Scientist: How does a nanobody grip a site where a loop carrying two phenylalanines runs between helices with both greasy and charged side chains? The target is a cytochrome c domain-containing protein from Vibrionales.

Target sequence: MKTMNHLHVLAFLGLVASMMTFNASAASEIDARHFANGKAKYTQLCRVCHGDKGHGDGPTSASLPHKPANIANKLNGFFASPSSLADDILEGNVEQGMPTWKGTITKQDALDILWYVDSIQ

Starting nanobody, numbered sequentially along its chain: QVQLVESGGGLVQAGGSLRLSCAASGFTVEYYTTGWYRQAPGKQRELVAAIIGFSRTKYADFVEGRFTISRGNAKNTVYLQMNSLSVEDTAVYYCATFGDFDGSKYKTYWGQGTQVTVSS

Co-folded model of the target and the binder:
Amino acid sequence: MKTMNHLHVLAFLGLVASMMTFNASAASEIDARHFANGKAKYTQLCRVCHGDKGHGDGPTSASLPHKPANIANKLNGFFASPSSLADDILEGNVEQGMPTWKGTITKQDALDILWYVDSIQ
Amino acid sequence: QVQLVESGGGLVQAGGSLRLSCAASGFTVEYYTTGWYRQAPGKQRELVAAIIGFSRTKYADFVEGRFTISRGNAKNTVYLQMNSLSVEDTAVYYCATFGDFDGSKYKTYWGQGTQVTVSS
């Protein structure tokens, strides 16, 4: 049985949390779009080589001439910015078995991939 | 053109607090390692705190939990909240960003610095 006290408590907590969560909600919606795009692109294009968590241990990694990069480790590098790592993804490294992704995905897609991998560690 | 503009420095009593701001332009602060350095007179510039990649933070040992680095992505700004300040924290504080810009690897950009003076 619903009471007016329960409804008023939820409304009051919602108001106070709304001031703080209003800014978090706007950021959360943007982050959710980047997460969804990054997850989709990573799963479709990257996971087979880089693995479920981006560690370079995907199911086809043993058949490549070189071990795929551990993306999570690269994201932890002090001087390795997400923007520069995104450019590395676009350029690829065909000699080591990483395709060129320029023209297939955008730089924002590469940033979203990196954001996704970072978020699941 | 990459620019970093620090603000929020000033004179403060020991035990007091200051919040420094680093407004960035010409790049998206979320996608580059950005941090705070300081230089006292006659000393070498030293790292204070940095945000590495998307969200990892690093602090110098001398910070001892007194400072917090944060980022306001909507304002493209990096902050340093400094609490429990002591005379040894007196220095010029610089914002810096690191990365590959316009095809140049390991590029570093510095702000102009903001003076922090802690009086006893």

Colleague: It has to cover nonpolar surface while giving buried polar groups partners. None of these binders has been made or tested, so all structures and binding effects are predictions.

Scientist: The starting design is our first template. What about changing its threonine 33 to asparagine, in CDR1?

Colleague: Thr33 rests against target Phe78 and hydrogen-bonds to its backbone. The change is predicted to improve binding greatly and enters the template. Asn33 bonds to the backbones of target Gly77 and Phe78, while its own backbone bonds to Ser81. The amide probably suits this loop's exposed backbone. Binder Arg56 also gains a salt bridge to target Asp118.

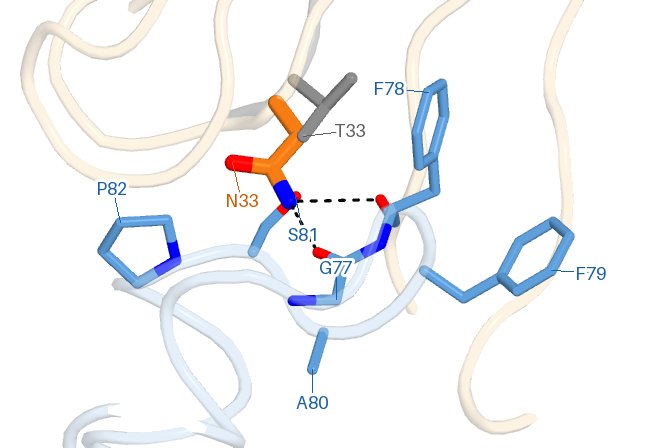
Threonine 33 (gray) to asparagine (orange), with target Gly77 through Pro82 (blue). The close-ups each come from a single predicted structure, whose polar contacts are dashed; only those that persist from model to model count as bonds in the text.

Scientist: And tyrosine 31 to leucine, asparagine 33 to aspartate and glycine 53 to phenylalanine?

Colleague: Tyr31 meets target Leu111 and the Ser83 backbone, Asn33 holds the loop, and Gly53 grazes target Leu75 and Pro82. This variant is expected to be a much weaker binder. It has no reliable modelled placement, so burial of a charge or crowding at position 53 are only possibilities.

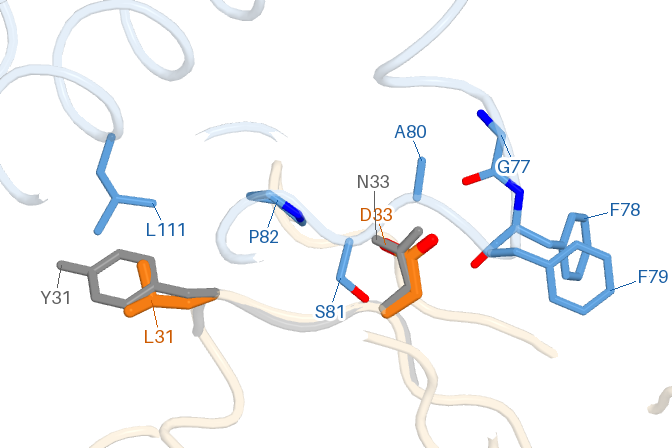
Tyrosine 31 to leucine and asparagine 33 to aspartate, overlaid on the earlier pose, with target Gly77 through Pro82 and Leu111.

Scientist: What of tyrosine 32 to valine, asparagine 33 to valine and arginine 56 to serine?

Colleague: Tyr32 touches target Ser81 and bonds to Ser83, Asn33 bonds to the loop, and Arg56 engages target Asn76 and Asp118. The predicted effect is strongly negative. No dependable complex emerges, perhaps because several hydrogen-bonding groups disappear together.

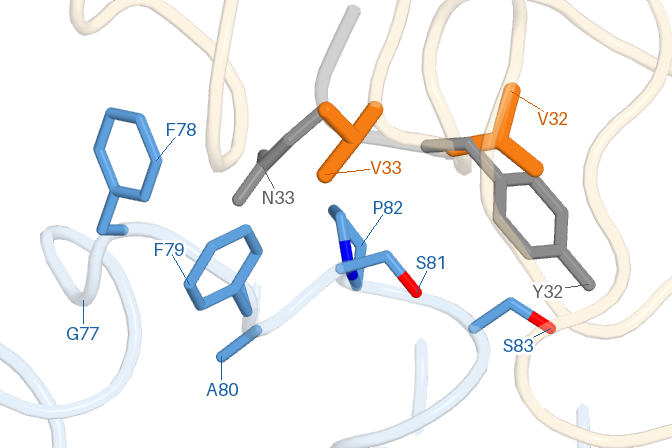
Tyrosine 32 and asparagine 33 each to valine, with target Gly77 through Ser83.

Scientist: How about tyrosine 106 to isoleucine, in CDR3?

Colleague: Tyr106 lies against target Phe79 and Ala80 and hydrogen-bonds to Asp88. The change is predicted to impair binding severely. Ile106 keeps only Phe79, and binder Ala50 and Phe98 each lose a phenylalanine contact. This template may depend on the hydroxyl's bond to Asp88.

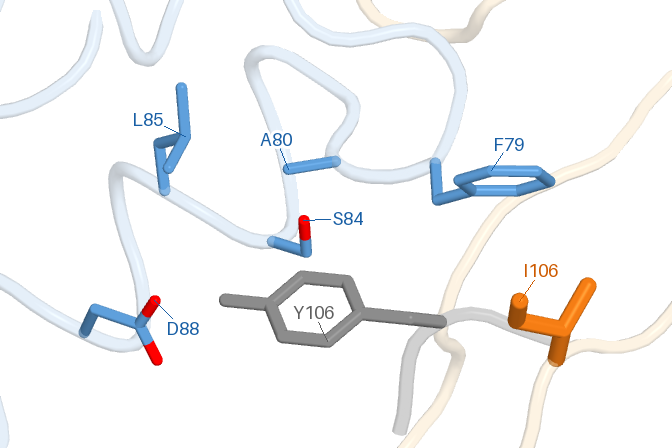
Tyrosine 106 to isoleucine, with target Phe79, Ala80 and Asp88.

Scientist: Suppose we change arginine 56 to lysine, phenylalanine 98 to proline and phenylalanine 101 to lysine?

Colleague: Arg56 engages target Asn76 and Asp118, Phe98 meets target Phe78, Phe79 and Ser81, and Phe101 has no lasting partner. The combination is predicted to bind better and becomes the template. Lys56 keeps Asn76 but loses the salt bridge, and Pro98 still touches both rings. Lys101 pairs with target Asp88 in place of binder Lys105. That pairing may help, though no change is isolated.

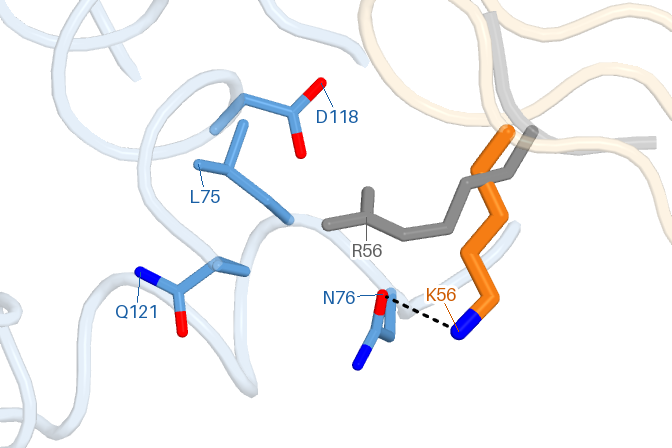
Arginine 56 to lysine, with target Asn76 and Asp118.

Scientist: What happens with tyrosine 32 to glutamine, isoleucine 52 to leucine and phenylalanine 54 to asparagine?

Colleague: Tyr32 contacts target Ser81 and Ser83. In CDR2, Ile52 touches target Asn76 and Phe78, and Phe54 nestles among target Pro82, Leu114, Trp115 and Asp118. This trial is predicted to be highly deleterious. Its placement is uncertain, but a small amide would probably cover Phe54's largely nonpolar patch poorly.

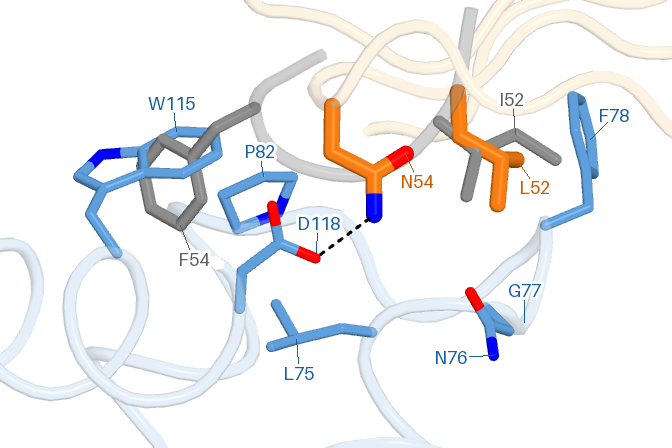
Isoleucine 52 to leucine and phenylalanine 54 to asparagine, with target Asn76, Phe78, Pro82 and Trp115.

Scientist: And glycine 53 to asparagine, phenylalanine 54 to glutamate and lysine 58 to valine?

Colleague: Phe54 covers that patch, while Gly53 skims target Leu75 and Pro82, and Lys58 target Asn76. The variant is predicted to bind far worse, again without a trustworthy pose. Glutamate might be costly to bury near target Asp118, although the other changes could contribute.

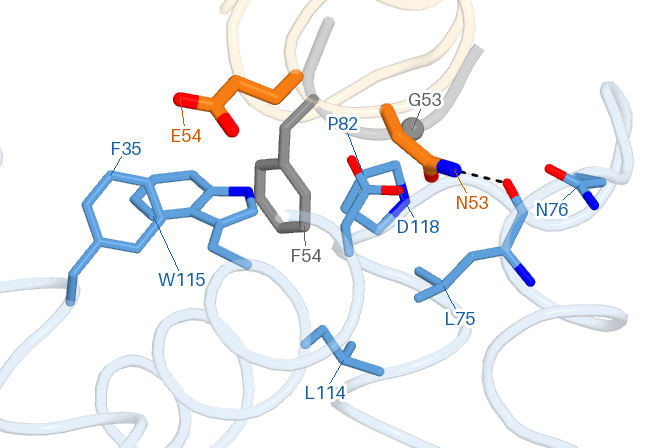
Glycine 53 to asparagine and phenylalanine 54 to glutamate, with target Leu75, Pro82, Trp115 and Asp118.

Scientist: What about threonine 34 to serine, proline 98 to valine and tyrosine 106 to isoleucine?

Colleague: Thr34 brushes target Phe78, Pro98 meets both loop phenylalanines, and Tyr106 touches target Phe79 and Ala80. The set is predicted to be neutral, so the template stays. Ser34 still brushes Phe78, Val98 keeps both rings and adds a backbone bond to target Ser81, and Ile106 retains Phe79. The nonpolar cover seems largely preserved.

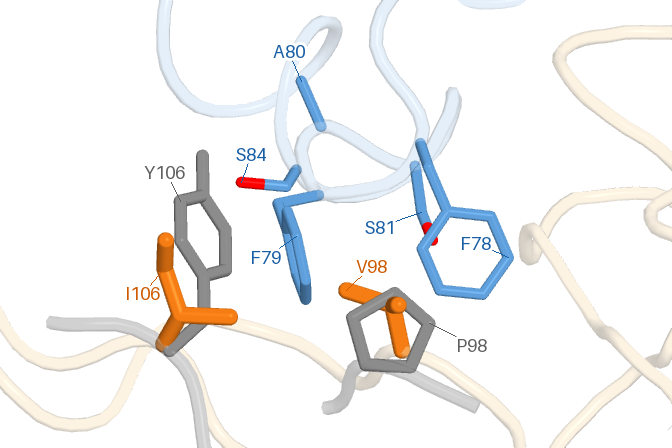
Proline 98 to valine and tyrosine 106 to isoleucine, with target Phe78 through Ser81.

Scientist: Then tyrosine 32 to histidine, glycine 35 to arginine and tyrosine 106 to arginine?

Colleague: Tyr32 bonds to target Ser83, Gly35 grazes target Phe78, and Tyr106 covers target Phe79 and Ala80. The predicted effect is negative. His32 keeps its packing but loses the hydrogen bond. Arg35 reaches Phe78 as binder Pro98 loses it, and Arg106 trades Phe79 for a bond to target Ser84. The new contacts apparently cannot repay the losses.

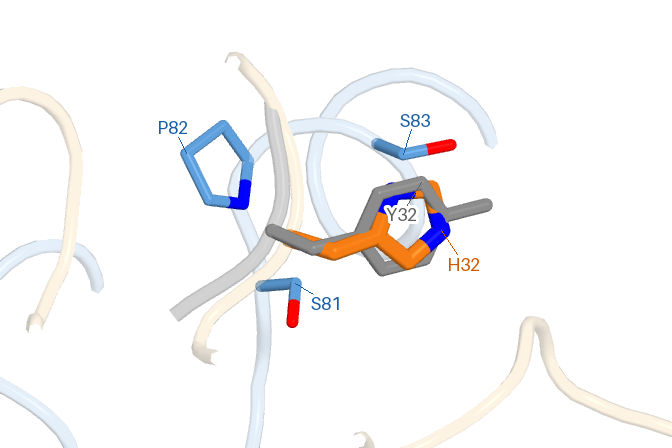
Tyrosine 32 to histidine, with target Ser81, Pro82 and Ser83.

Scientist: How do proline 98 to arginine, aspartate 100 to asparagine and lysine 101 to phenylalanine fare?

Colleague: Pro98 touches the loop's rings, Asp100 sits near the like charge of target Asp87, and Lys101 pairs with target Asp88. A weaker binder is expected. Arg98 keeps both rings and bonds to the loop, and Asn100 removes the repulsion, but Phe101 finds no steady partner. Losing the salt bridge may outweigh those gains.

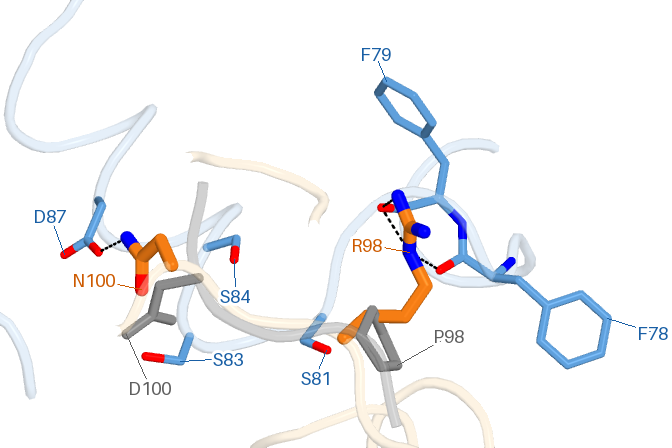
Proline 98 to arginine and aspartate 100 to asparagine, with target Phe78, Phe79 and Asp87.

Scientist: What does tyrosine 106 to isoleucine do alone on this template?

Colleague: Here Tyr106 touches target Phe79 and Ala80 without bonding to Asp88. Predicted binding is essentially unchanged, and the template stays. Ile106 keeps Phe79. With binder Lys101 engaging Asp88, the hydroxyl may be dispensable, which would explain why this change no longer carries its earlier penalty.

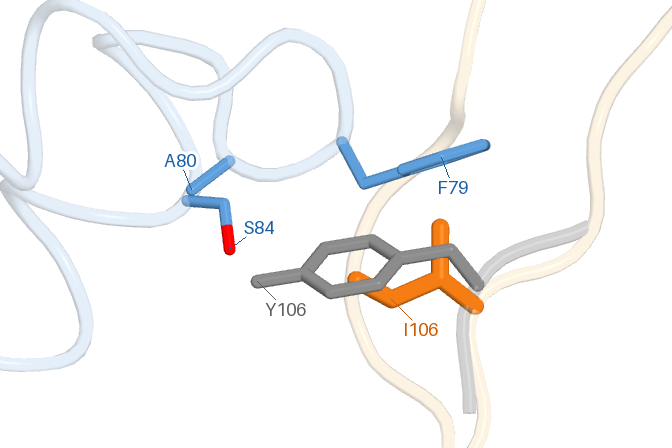
Tyrosine 106 to isoleucine, with target Phe79, Ala80 and Ser84.

Scientist: And threonine 34 to serine by itself?

Colleague: Thr34 scarcely reaches target Phe78. The change is predicted to be neutral and is not kept. Ser34 makes the same glancing contact, suggesting that the methyl group contributes little.

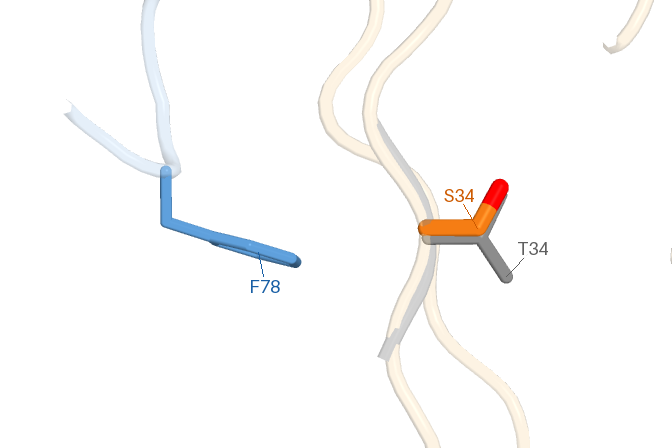
Threonine 34 to serine, with target Phe78.

Scientist: What of glutamate 30 to phenylalanine, serine 104 to glycine and tyrosine 106 to isoleucine?

Colleague: Glu30 and Ser104 lack steady contacts, while Tyr106 touches target Phe79 and Ala80. The trio is predicted to be beneficial and joins the template. Phe30 lies against target Trp115, Gly104 remains unengaged, and Ile106 keeps Phe79. Binder Tyr31 also gains target Gln108, and binder Phe54 regains target Leu75. The new aromatic contact is a plausible cause, but no trial isolates it.

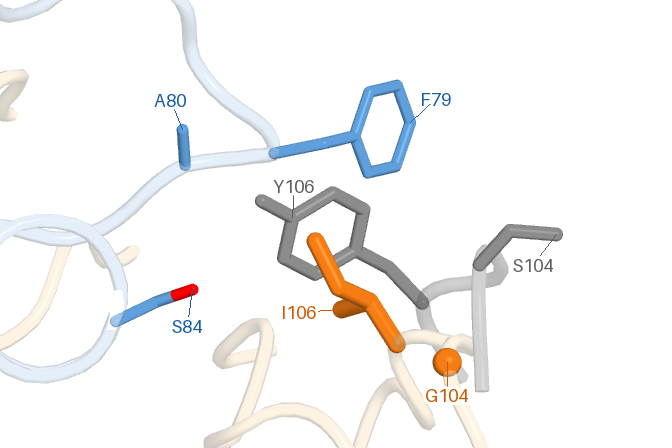
Serine 104 to glycine and tyrosine 106 to isoleucine, with target Phe79, Ala80 and Ser84.

Scientist: How about threonine 34 to methionine, proline 98 to valine and lysine 101 to isoleucine?

Colleague: Thr34 grazes target Phe78, Pro98 meets both rings and target Ser81, and Lys101 pairs with target Asp88. These changes are predicted to impair binding. Met34 has no steady contact, Val98 keeps only Phe78, and Ile101 merely skims target Ser81 and Ser84. Since valine is tolerated in an earlier combination, the missing salt bridge is a likely contributor.

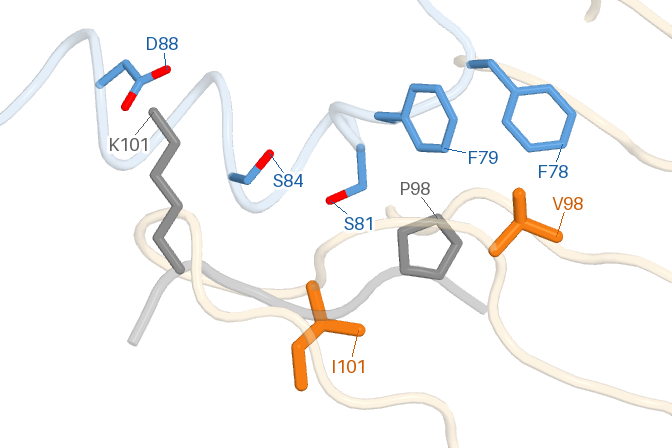
Proline 98 to valine and lysine 101 to isoleucine, with target Phe78, Phe79 and Asp88.

Scientist: And asparagine 33 to leucine?

Colleague: Asn33 bonds to the backbones of target Gly77 and Phe78 and contacts Ser81. The variant is predicted to bind much worse. Leu33 touches target Phe79 and keeps Ser81, but the bonds to Gly77 and Phe78 vanish. Leucine is similar in size, so the amide's polarity appears to be what matters.

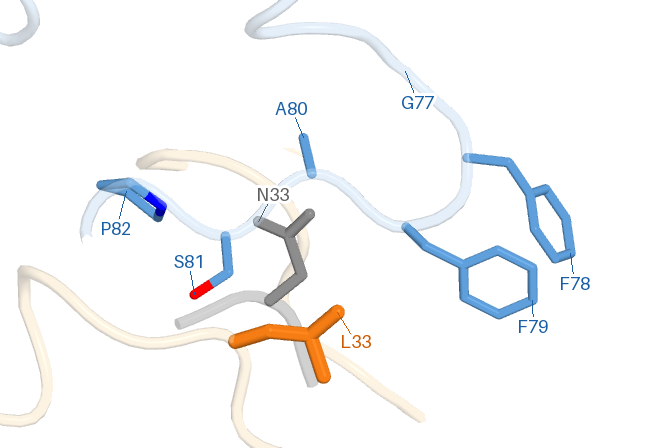
Asparagine 33 to leucine, with target Gly77 through Pro82.

Scientist: Which design comes out best?

Colleague: The one carrying Phe30, Asn33, Lys56, Pro98, Lys101, Gly104 and Ile106. Its interface is confidently modelled, and it is expected to be a much stronger binder than the starting nanobody.

Its sequence: QVQLVESGGGLVQAGGSLRLSCAASGFTVFYYNTGWYRQAPGKQRELVAAIIGFSKTKYADFVEGRFTISRGNAKNTVYLQMNSLSVEDTAVYYCATPGDKDGGKIKTYWGQGTQVTVSS

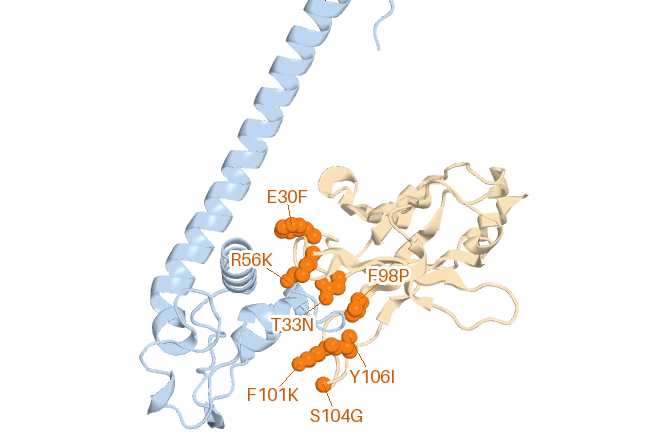
The final complex, with the target pale blue, the binder pale orange and side chains differing from the start as orange spheres.

Scientist: So what does this target want from a binder?

Colleague: The predictions most clearly favor asparagine at binder position 33, bonding to the target loop's backbone. They also favor nonpolar side chains at 98 and 106 around target Phe78 and Phe79. From combined changes, they more tentatively support Phe30 and Phe54 near target Trp115, Tyr32 at target Ser83, and Lys101 opposite target Asp88. Avoid a greasy residue at 33, a polar or acidic one at 54, and removing Tyr106 while it bonds to Asp88.